Scientist: The target is an allophanate hydrolase C-terminal domain-containing protein, possibly just one domain of it: MTDKPEKITVFICGSALRGQPDNQNLQDADFLGAAATAPIYRLHAVKDGWHPGIYEVETGGISIPGELYAMTPEQYEYLKDNEPPHMYPHAVQLGDGGTAIAFLYPKDLIDEYGWPDISTHGGWAAYKAATV

The starting binder is a nanobody: QVQLVESGGGVVQPGRSLRLSCAASGFTGRVSDMGWYRQAPGKQRELVASIDTAFPERNYADSVKGRFTISRDNSKNTMYLQMNSLKPEDTAVYYCARLLYRGLTDEYYPDYWGQGTQVTVSS

Predicted structure:
Amino acid sequence: MTDKPEKITVFICGSALRGQPDNQNLQDADFLGAAATAPIYRLHAVKDGWHPGIYEVETGGISIPGELYAMTPEQYEYLKDNEPPHMYPHAVQLGDGGTAIAFLYPKDLIDEYGWPDISTHGGWAAYKAATV
Amino acid sequence: QVQLVESGGGVVQPGRSLRLSCAASGFTGRVSDMGWYRQAPGKQRELVASIDTAFPERNYADSVKGRFTISRDNSKNTMYLQMNSLKPEDTAVYYCARLLYRGLTDEYYPDYWGQGTQVTVSS
């Protein structure tokens, strides 16, 4: 018997942000507001800027700007099923001390394929705007 | 630096219970997937139970389902393994491990180990 919460708090920092191409993958999830991670992450542009890849670091991290949403389990599963390959769900630390679920990208793949570090661009939306 | 320290092992009779603890230190803002492994004499280490960070899912080896329960107290950075109805075949050194997802192999693997705690089930 599995006991799951009614709503799941999810942090979005990439192509599902408002104004980005995959925002519809959030369906009608409740927007909770703008947020940022604790300064322990790095942000990369995966596959020529197809999607972001973030991972936690011991040192040299930055705060990644994004958005928080409250999702039903059904909305969360839909989002999860529509994530790009190798994105995996994991808890992230928020700047306010809280946690949320986000989709991380494996550092070993970033290292293998050399996806560019874009951590200094001020977030995914800013990066995409600068490269249009 | 991450450190994992197990405690709670001991010698018990069949049918009794033990509770193992794994205290993690050196975690700065980290929340990690974790697992319990065991190694019986002459055997390879095997996964016993794991707990992830995303909507905490719990996984168990078939041999311990219904008898063992994994849990976590994030406020203390401590993971637990409640072992009920212990059997002689549960005798092993029990290790806690931090698990990391590897994209190249599409699997979780232990990247940090504790020192282990002995559990012995005998009459």

Where does it sit?

Colleague: Its CDR2 loop meets target strand residues I8, P89, H90 and A91. CDR3 reaches target Y88, P106 and a helix carrying D108, L109 and E112. Numbering is sequential along each chain, not by an antibody scheme. All structures and binding effects here are computed rather than measured, and may be mistaken.

Scientist: The first step is T53N with G103P. What do the original residues do?

Colleague: Binder T53 hydrogen-bonds to target H90 and the A91 backbone, while binder G103 bonds through its backbone to target D108. Predicted affinity is far lower, with no reliable pose, so the start remains our reference, the best design so far. Proline lacks a backbone NH and could break the D108 bond, though either replacement may be responsible.

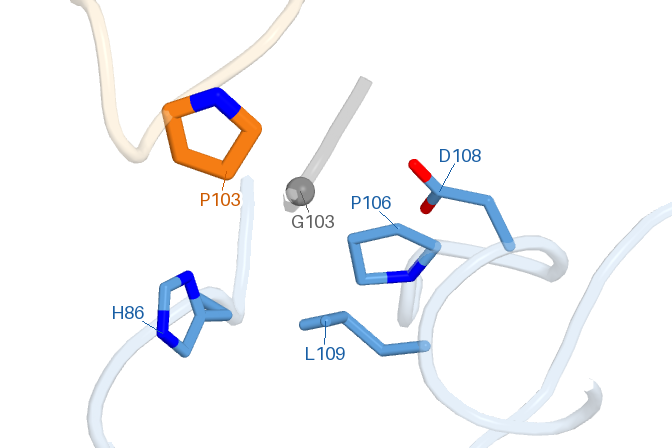
G103P overlaid on the reference pose near target P106, D108 and L109, with the old side chain gray, the new one orange and target residues blue. Each close-up shows one of several predicted models, with close polar atoms joined by dashes; some don't hold up in repeat predictions, and the text doesn't count them.

Scientist: What about G29F, Y101F and Y109V?

Colleague: G29, in CDR1, grazes target I40, E56 and Q93. In CDR3, Y101 rests against target Y88 and P106, and Y109 has no stable contact. This variant outperforms in silico and becomes the reference. The pose shifts, F101 keeps the same partners, and neither F29 nor V109 steadily touches the target, so the contacts don't explain the gain.

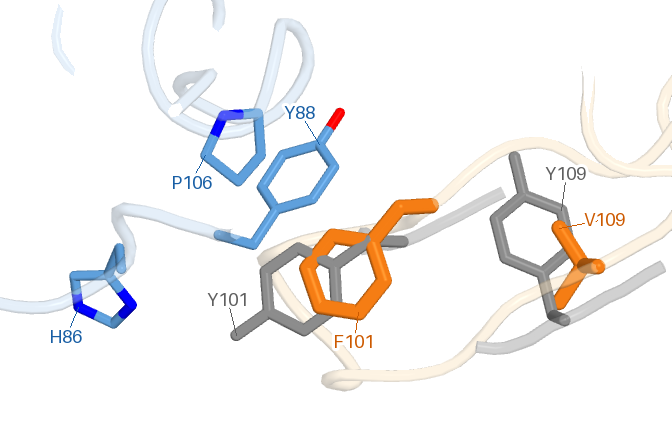
Y101F and Y109V, with target H86, Y88 and P106.

Scientist: And F101P with G103P?

Colleague: These replace the ring against target Y88 and P106 and the glycine bonded to target D108. The pair is expected to reduce affinity greatly and is dropped. No dependable pose emerges. Two prolines may distort CDR3, besides removing an aromatic surface and a backbone NH.

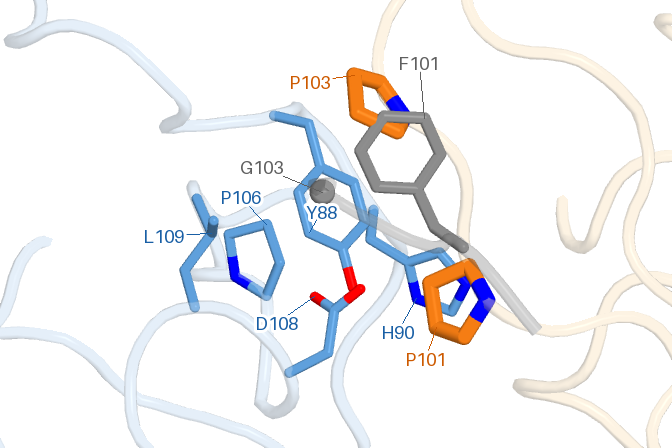
F101P and G103P overlaid on the reference pose near target Y88, P106 and D108.

Scientist: How do T28I and F101Y fare?

Colleague: T28, in CDR1, lies against target Q93, and F101 against target Y88 and P106. Predicted affinity is higher, and both replacements carry forward. The pose moves: I28 only brushes target I40 and Q93, Y101 keeps the ring contacts, and binder R30 gains a hydrogen bond to target Q93. That bond may help, but neither replacement can be credited alone.

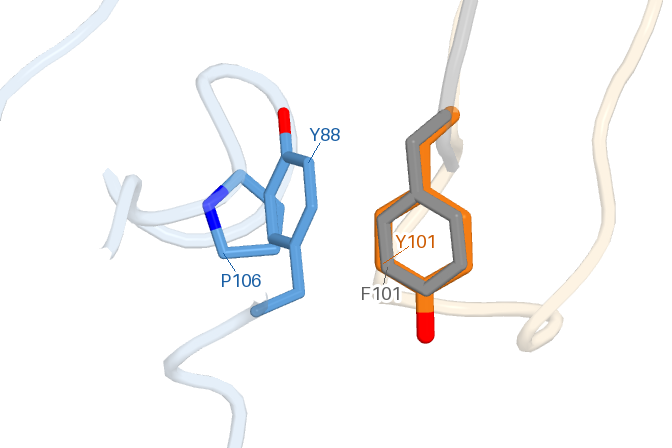
F101Y beside target Y88 and P106.

Scientist: What does V31T do by itself?

Colleague: V31, in CDR1, nestles against target strand residues A91, V92 and Q93. The replacement is predicted to diminish binding, so valine stays. Threonine adds a hydrogen bond to target E56 and still touches A91 and V92, but loses Q93. The side chains are similar in shape, so the new bond may not repay the lost packing and the cost of stripping water from a hydroxyl.

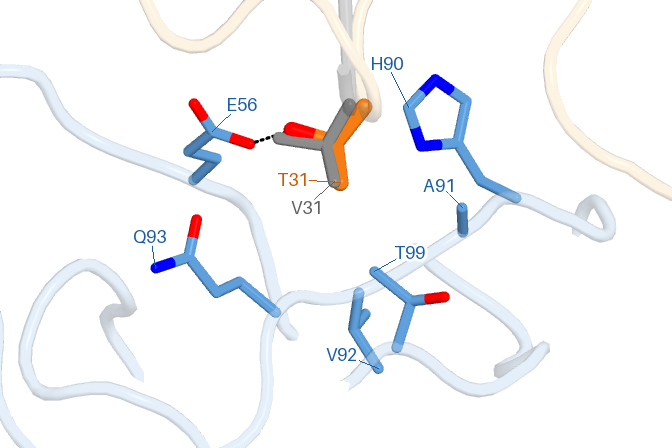
V31T with target E56, A91, V92 and Q93.

Scientist: Suppose D33G, F55Y and L104W come together?

Colleague: D33, in CDR1, hydrogen-bonds to target H90, and F55, in CDR2, touches target I8 and Y76. L104, in CDR3, lies along target D108, L109 and E112, its backbone bonded to D108. The variant underperforms badly in silico, and the reference stands. It cannot be placed with confidence, so a lost bond or crowding by the larger side chains are only possibilities.

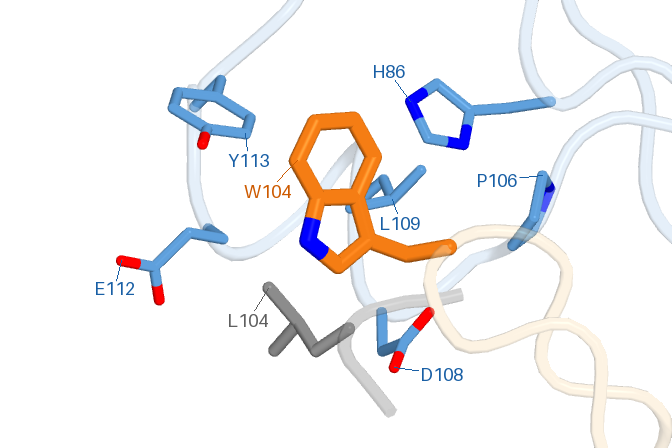
L104W overlaid on the reference pose near target D108, L109 and E112.

Scientist: And I28T, R102H and L104Y?

Colleague: I28 skims target I40 and Q93, R102 in CDR3 forms a salt bridge with target D108, and L104 leans on that same helix. Predicted affinity is much lower, so none is kept. The pose is uncertain. Histidine, shorter and mostly neutral, probably cannot sustain the bridge, but this step doesn't isolate it.

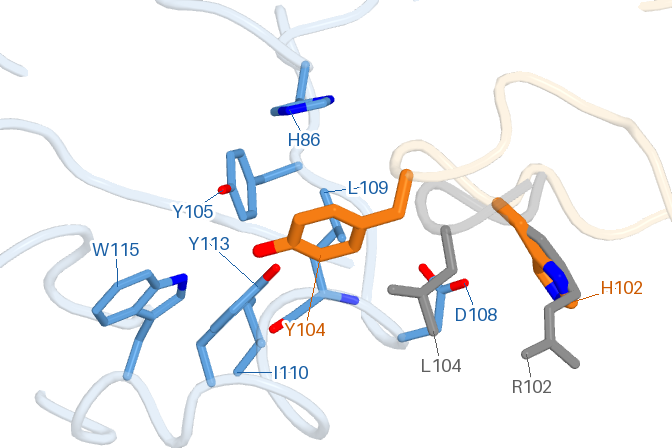
R102H and L104Y overlaid on the reference pose near target D108, L109 and Y113.

Scientist: What happens with D52Y?

Colleague: D52 is in CDR2 and has no lasting contact with the target. The replacement is expected to enhance affinity greatly, making this the reference. Y52 has no lasting contact either, and a salt bridge between binder R98 and target E58 disappears, so the contacts offer no explanation. Perhaps tyrosine supports the loop's shape, or removing a charge near the interface helps.

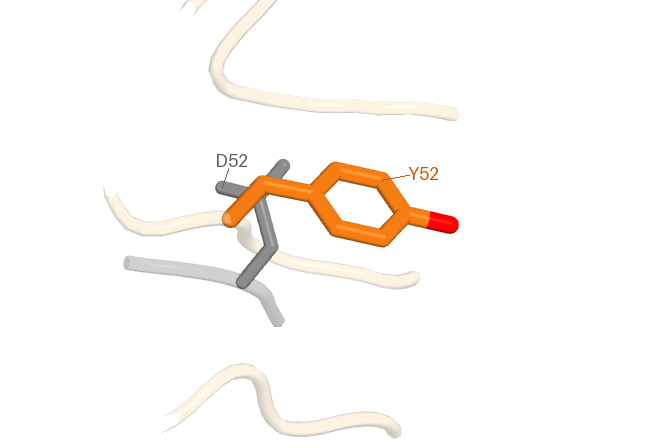
D52Y, with no target residue close enough to be drawn.

Scientist: How about T53F, Y101W and R102D?

Colleague: T53 touches target A91 and bonds to its backbone, Y101 meets target Y88 and P106, and R102 pairs with target D108. The combination is predicted to diminish binding sharply and is set aside. No trustworthy pose is found. Aspartate would probably repel D108, and the bulkier rings may not fit, but their effects can't be separated.

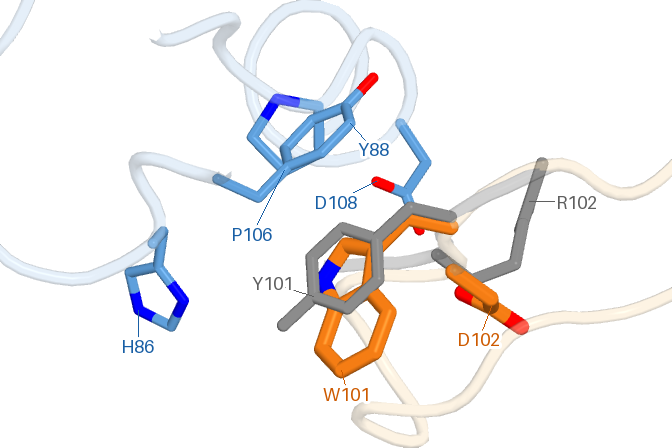
Y101W and R102D overlaid on the reference pose near target Y88, P106 and D108.

Scientist: And L104R alone?

Colleague: The leucine covers target D108, L109 and E112, with a backbone hydrogen bond to D108. Arginine underperforms it in silico and isn't retained. It keeps the backbone bond and gains a salt bridge with E112, but loses the packing. Nonpolar contact with this helix seems worth more than a charge pair that must compete with water.

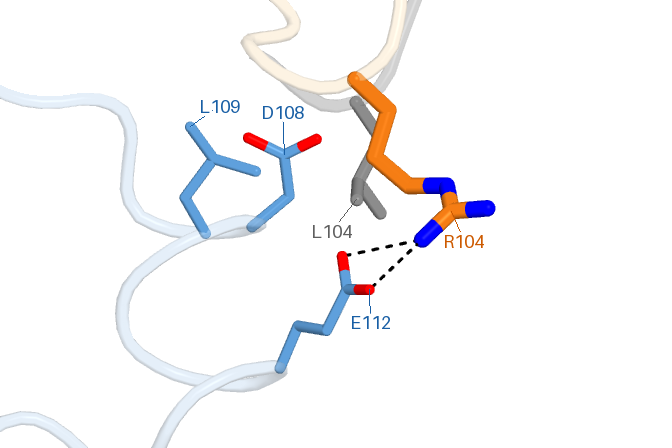
L104R with target D108, L109 and E112.

Scientist: What about G103D, next door?

Colleague: The glycine's backbone hydrogen-bonds to target D108. With aspartate, predicted affinity is far lower, so glycine stays. There is no reliable pose to inspect. A carboxylate could repel D108, or the loop may need glycine's small size and backbone freedom, which would also fit the proline variants.

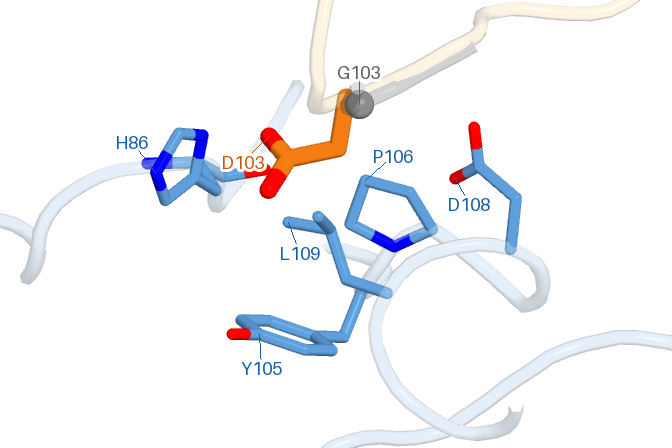
G103D overlaid on the reference pose near target P106, D108 and L109.

Scientist: How does R102L compare?

Colleague: R102 both lies against target D108 and forms a salt bridge with it. Leucine is expected to reduce affinity greatly, leaving the reference unchanged. The variant's placement is unresolved, plausibly because a nonpolar side chain offers that carboxylate no partner.

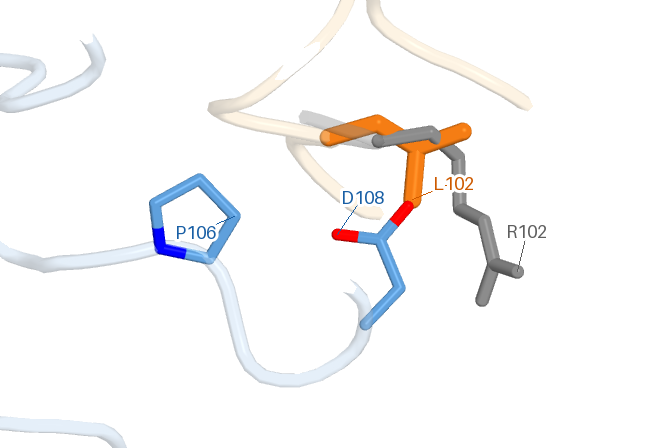
R102L overlaid on the reference pose near target P106 and D108.

Scientist: Take R30K, V31A and F55H together.

Colleague: R30 bonds to target Q93 and touches T99. V31 sits on target A91, V92 and Q93, with a backbone bond to H90, and F55 contacts target I8, Y76 and I101. This step underperforms by a wide margin in silico and is dropped. In a shifted pose, K30 keeps target T99 but bonds to the G97 backbone, A31 merely grazes target H90 and A91, and H55 just brushes target K80. Weaker hydrophobic packing in both loops is a likely cause.

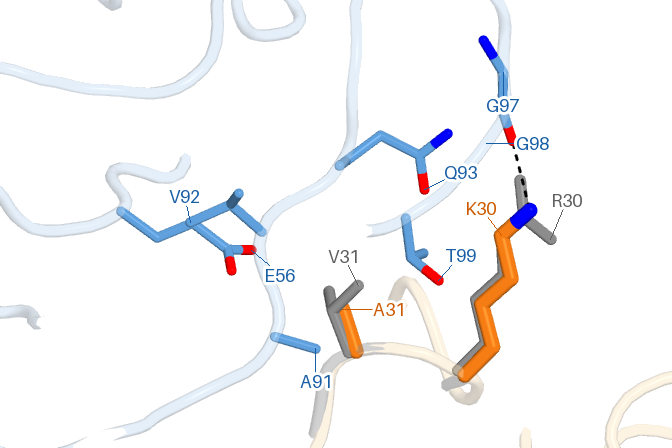
R30K and V31A with target A91, Q93, G97 and T99.

Scientist: And R102N?

Colleague: Again the arginine paired with target D108 is replaced, now by a polar amide. Predicted affinity is much lower, and arginine stays. No convincing pose appears. Together with the leucine result, this suggests that the position needs positive charge, long reach or both.

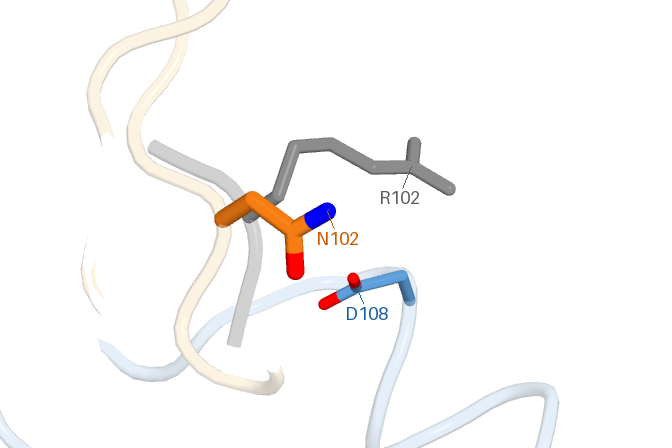
R102N overlaid on the reference pose near target D108.

Scientist: What of D33H, A54V and Y101F?

Colleague: D33 bonds to target H90, A54 in CDR2 fits against target P89 and I101, and Y101 against target Y88 and P106. The set is predicted to diminish binding severely and isn't kept. Its pose is undetermined. Phenylalanine at 101 appears in an earlier reference, so suspicion falls more on losing the H90 bond or on crowding at 54.

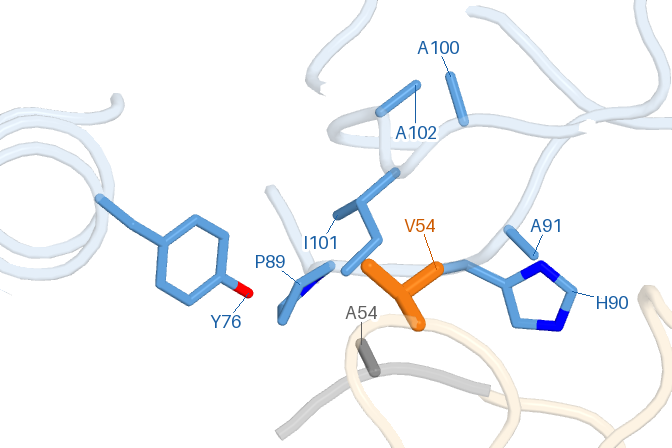
A54V overlaid on the reference pose near target P89, H90 and I101.

Scientist: And R30K, V31T and T53V?

Colleague: R30 engages target Q93 and T99, V31 the target strand from H90 to Q93, and T53 bonds to the target A91 backbone. Predicted affinity is far lower, so the reference holds. K30 bonds to the target G97 backbone instead of Q93. T31 keeps its backbone bond but trades target Q93 for T99. V53 touches target A91 without a hydrogen bond, having no hydroxyl, and binder F55 loses target I8. These losses may add up.

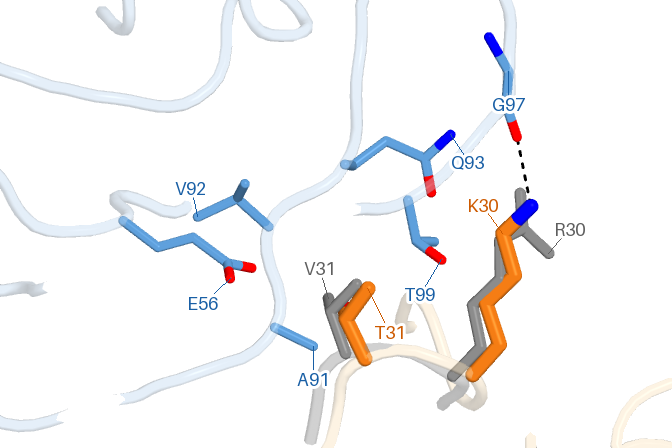
R30K and V31T with target A91, V92, Q93, G97 and T99.

Scientist: How do V31I, F55H and Y101P do?

Colleague: V31 lies along target H90 to Q93, F55 against target I8, Y76 and I101, and Y101 against target Y88 and P106. The variant is expected to reduce affinity greatly and is discarded. No pose can be assigned confidently. Packing residues change in all three loops, so the cause is unclear.

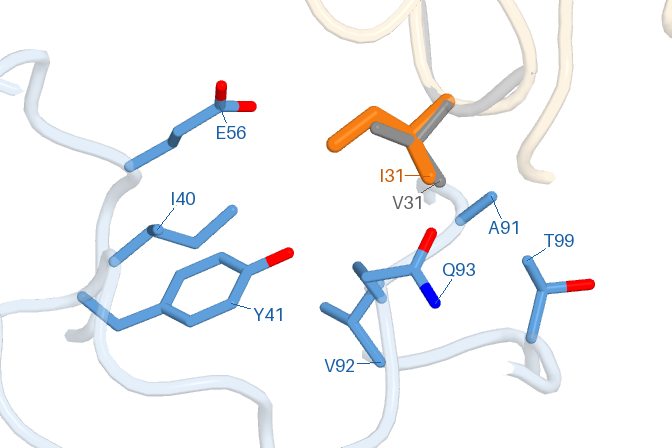
V31I overlaid on the reference pose near target A91, V92 and Q93.

Scientist: Which design ranks highest overall?

Colleague: The one with T28I, G29F, D52Y and Y109V. Its interface is modelled with confidence, and its predicted affinity is far higher than the start's: QVQLVESGGGVVQPGRSLRLSCAASGFIFRVSDMGWYRQAPGKQRELVASIYTAFPERNYADSVKGRFTISRDNSKNTMYLQMNSLKPEDTAVYYCARLLYRGLTDEYVPDYWGQGTQVTVSS

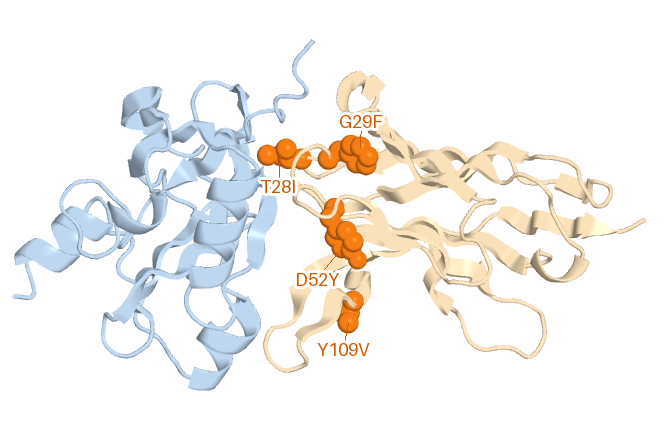
The whole final complex, with the target pale blue, the binder pale orange and side chains that differ from the start as orange spheres.

Scientist: So what does this target want from a binder?

Colleague: The predictions favor a CDR3 built around target D108: arginine at 102 for the salt bridge, glycine at 103 with its backbone bond, and leucine at 104 against the helix. Single replacements support each of these, along with nonpolar valine at 31 on the target strand and tyrosine over aspartate at 52, although that position makes no steady contact.

Combined replacements give less certain guidance. They favor tyrosine or phenylalanine at 101 against target Y88 and P106, small A54 against target P89 and I101, and hydrophobic F55 against target I8, Y76 and I101. Binder R30, D33 and T53 supply hydrogen bonds to target Q93, H90 and the A91 backbone, respectively.

The predictions argue against prolines at binder 101 or 103, acidic residues beside target D108, losing the arginine at 102, and trading nonpolar packing at 31 or 104 for a new polar contact.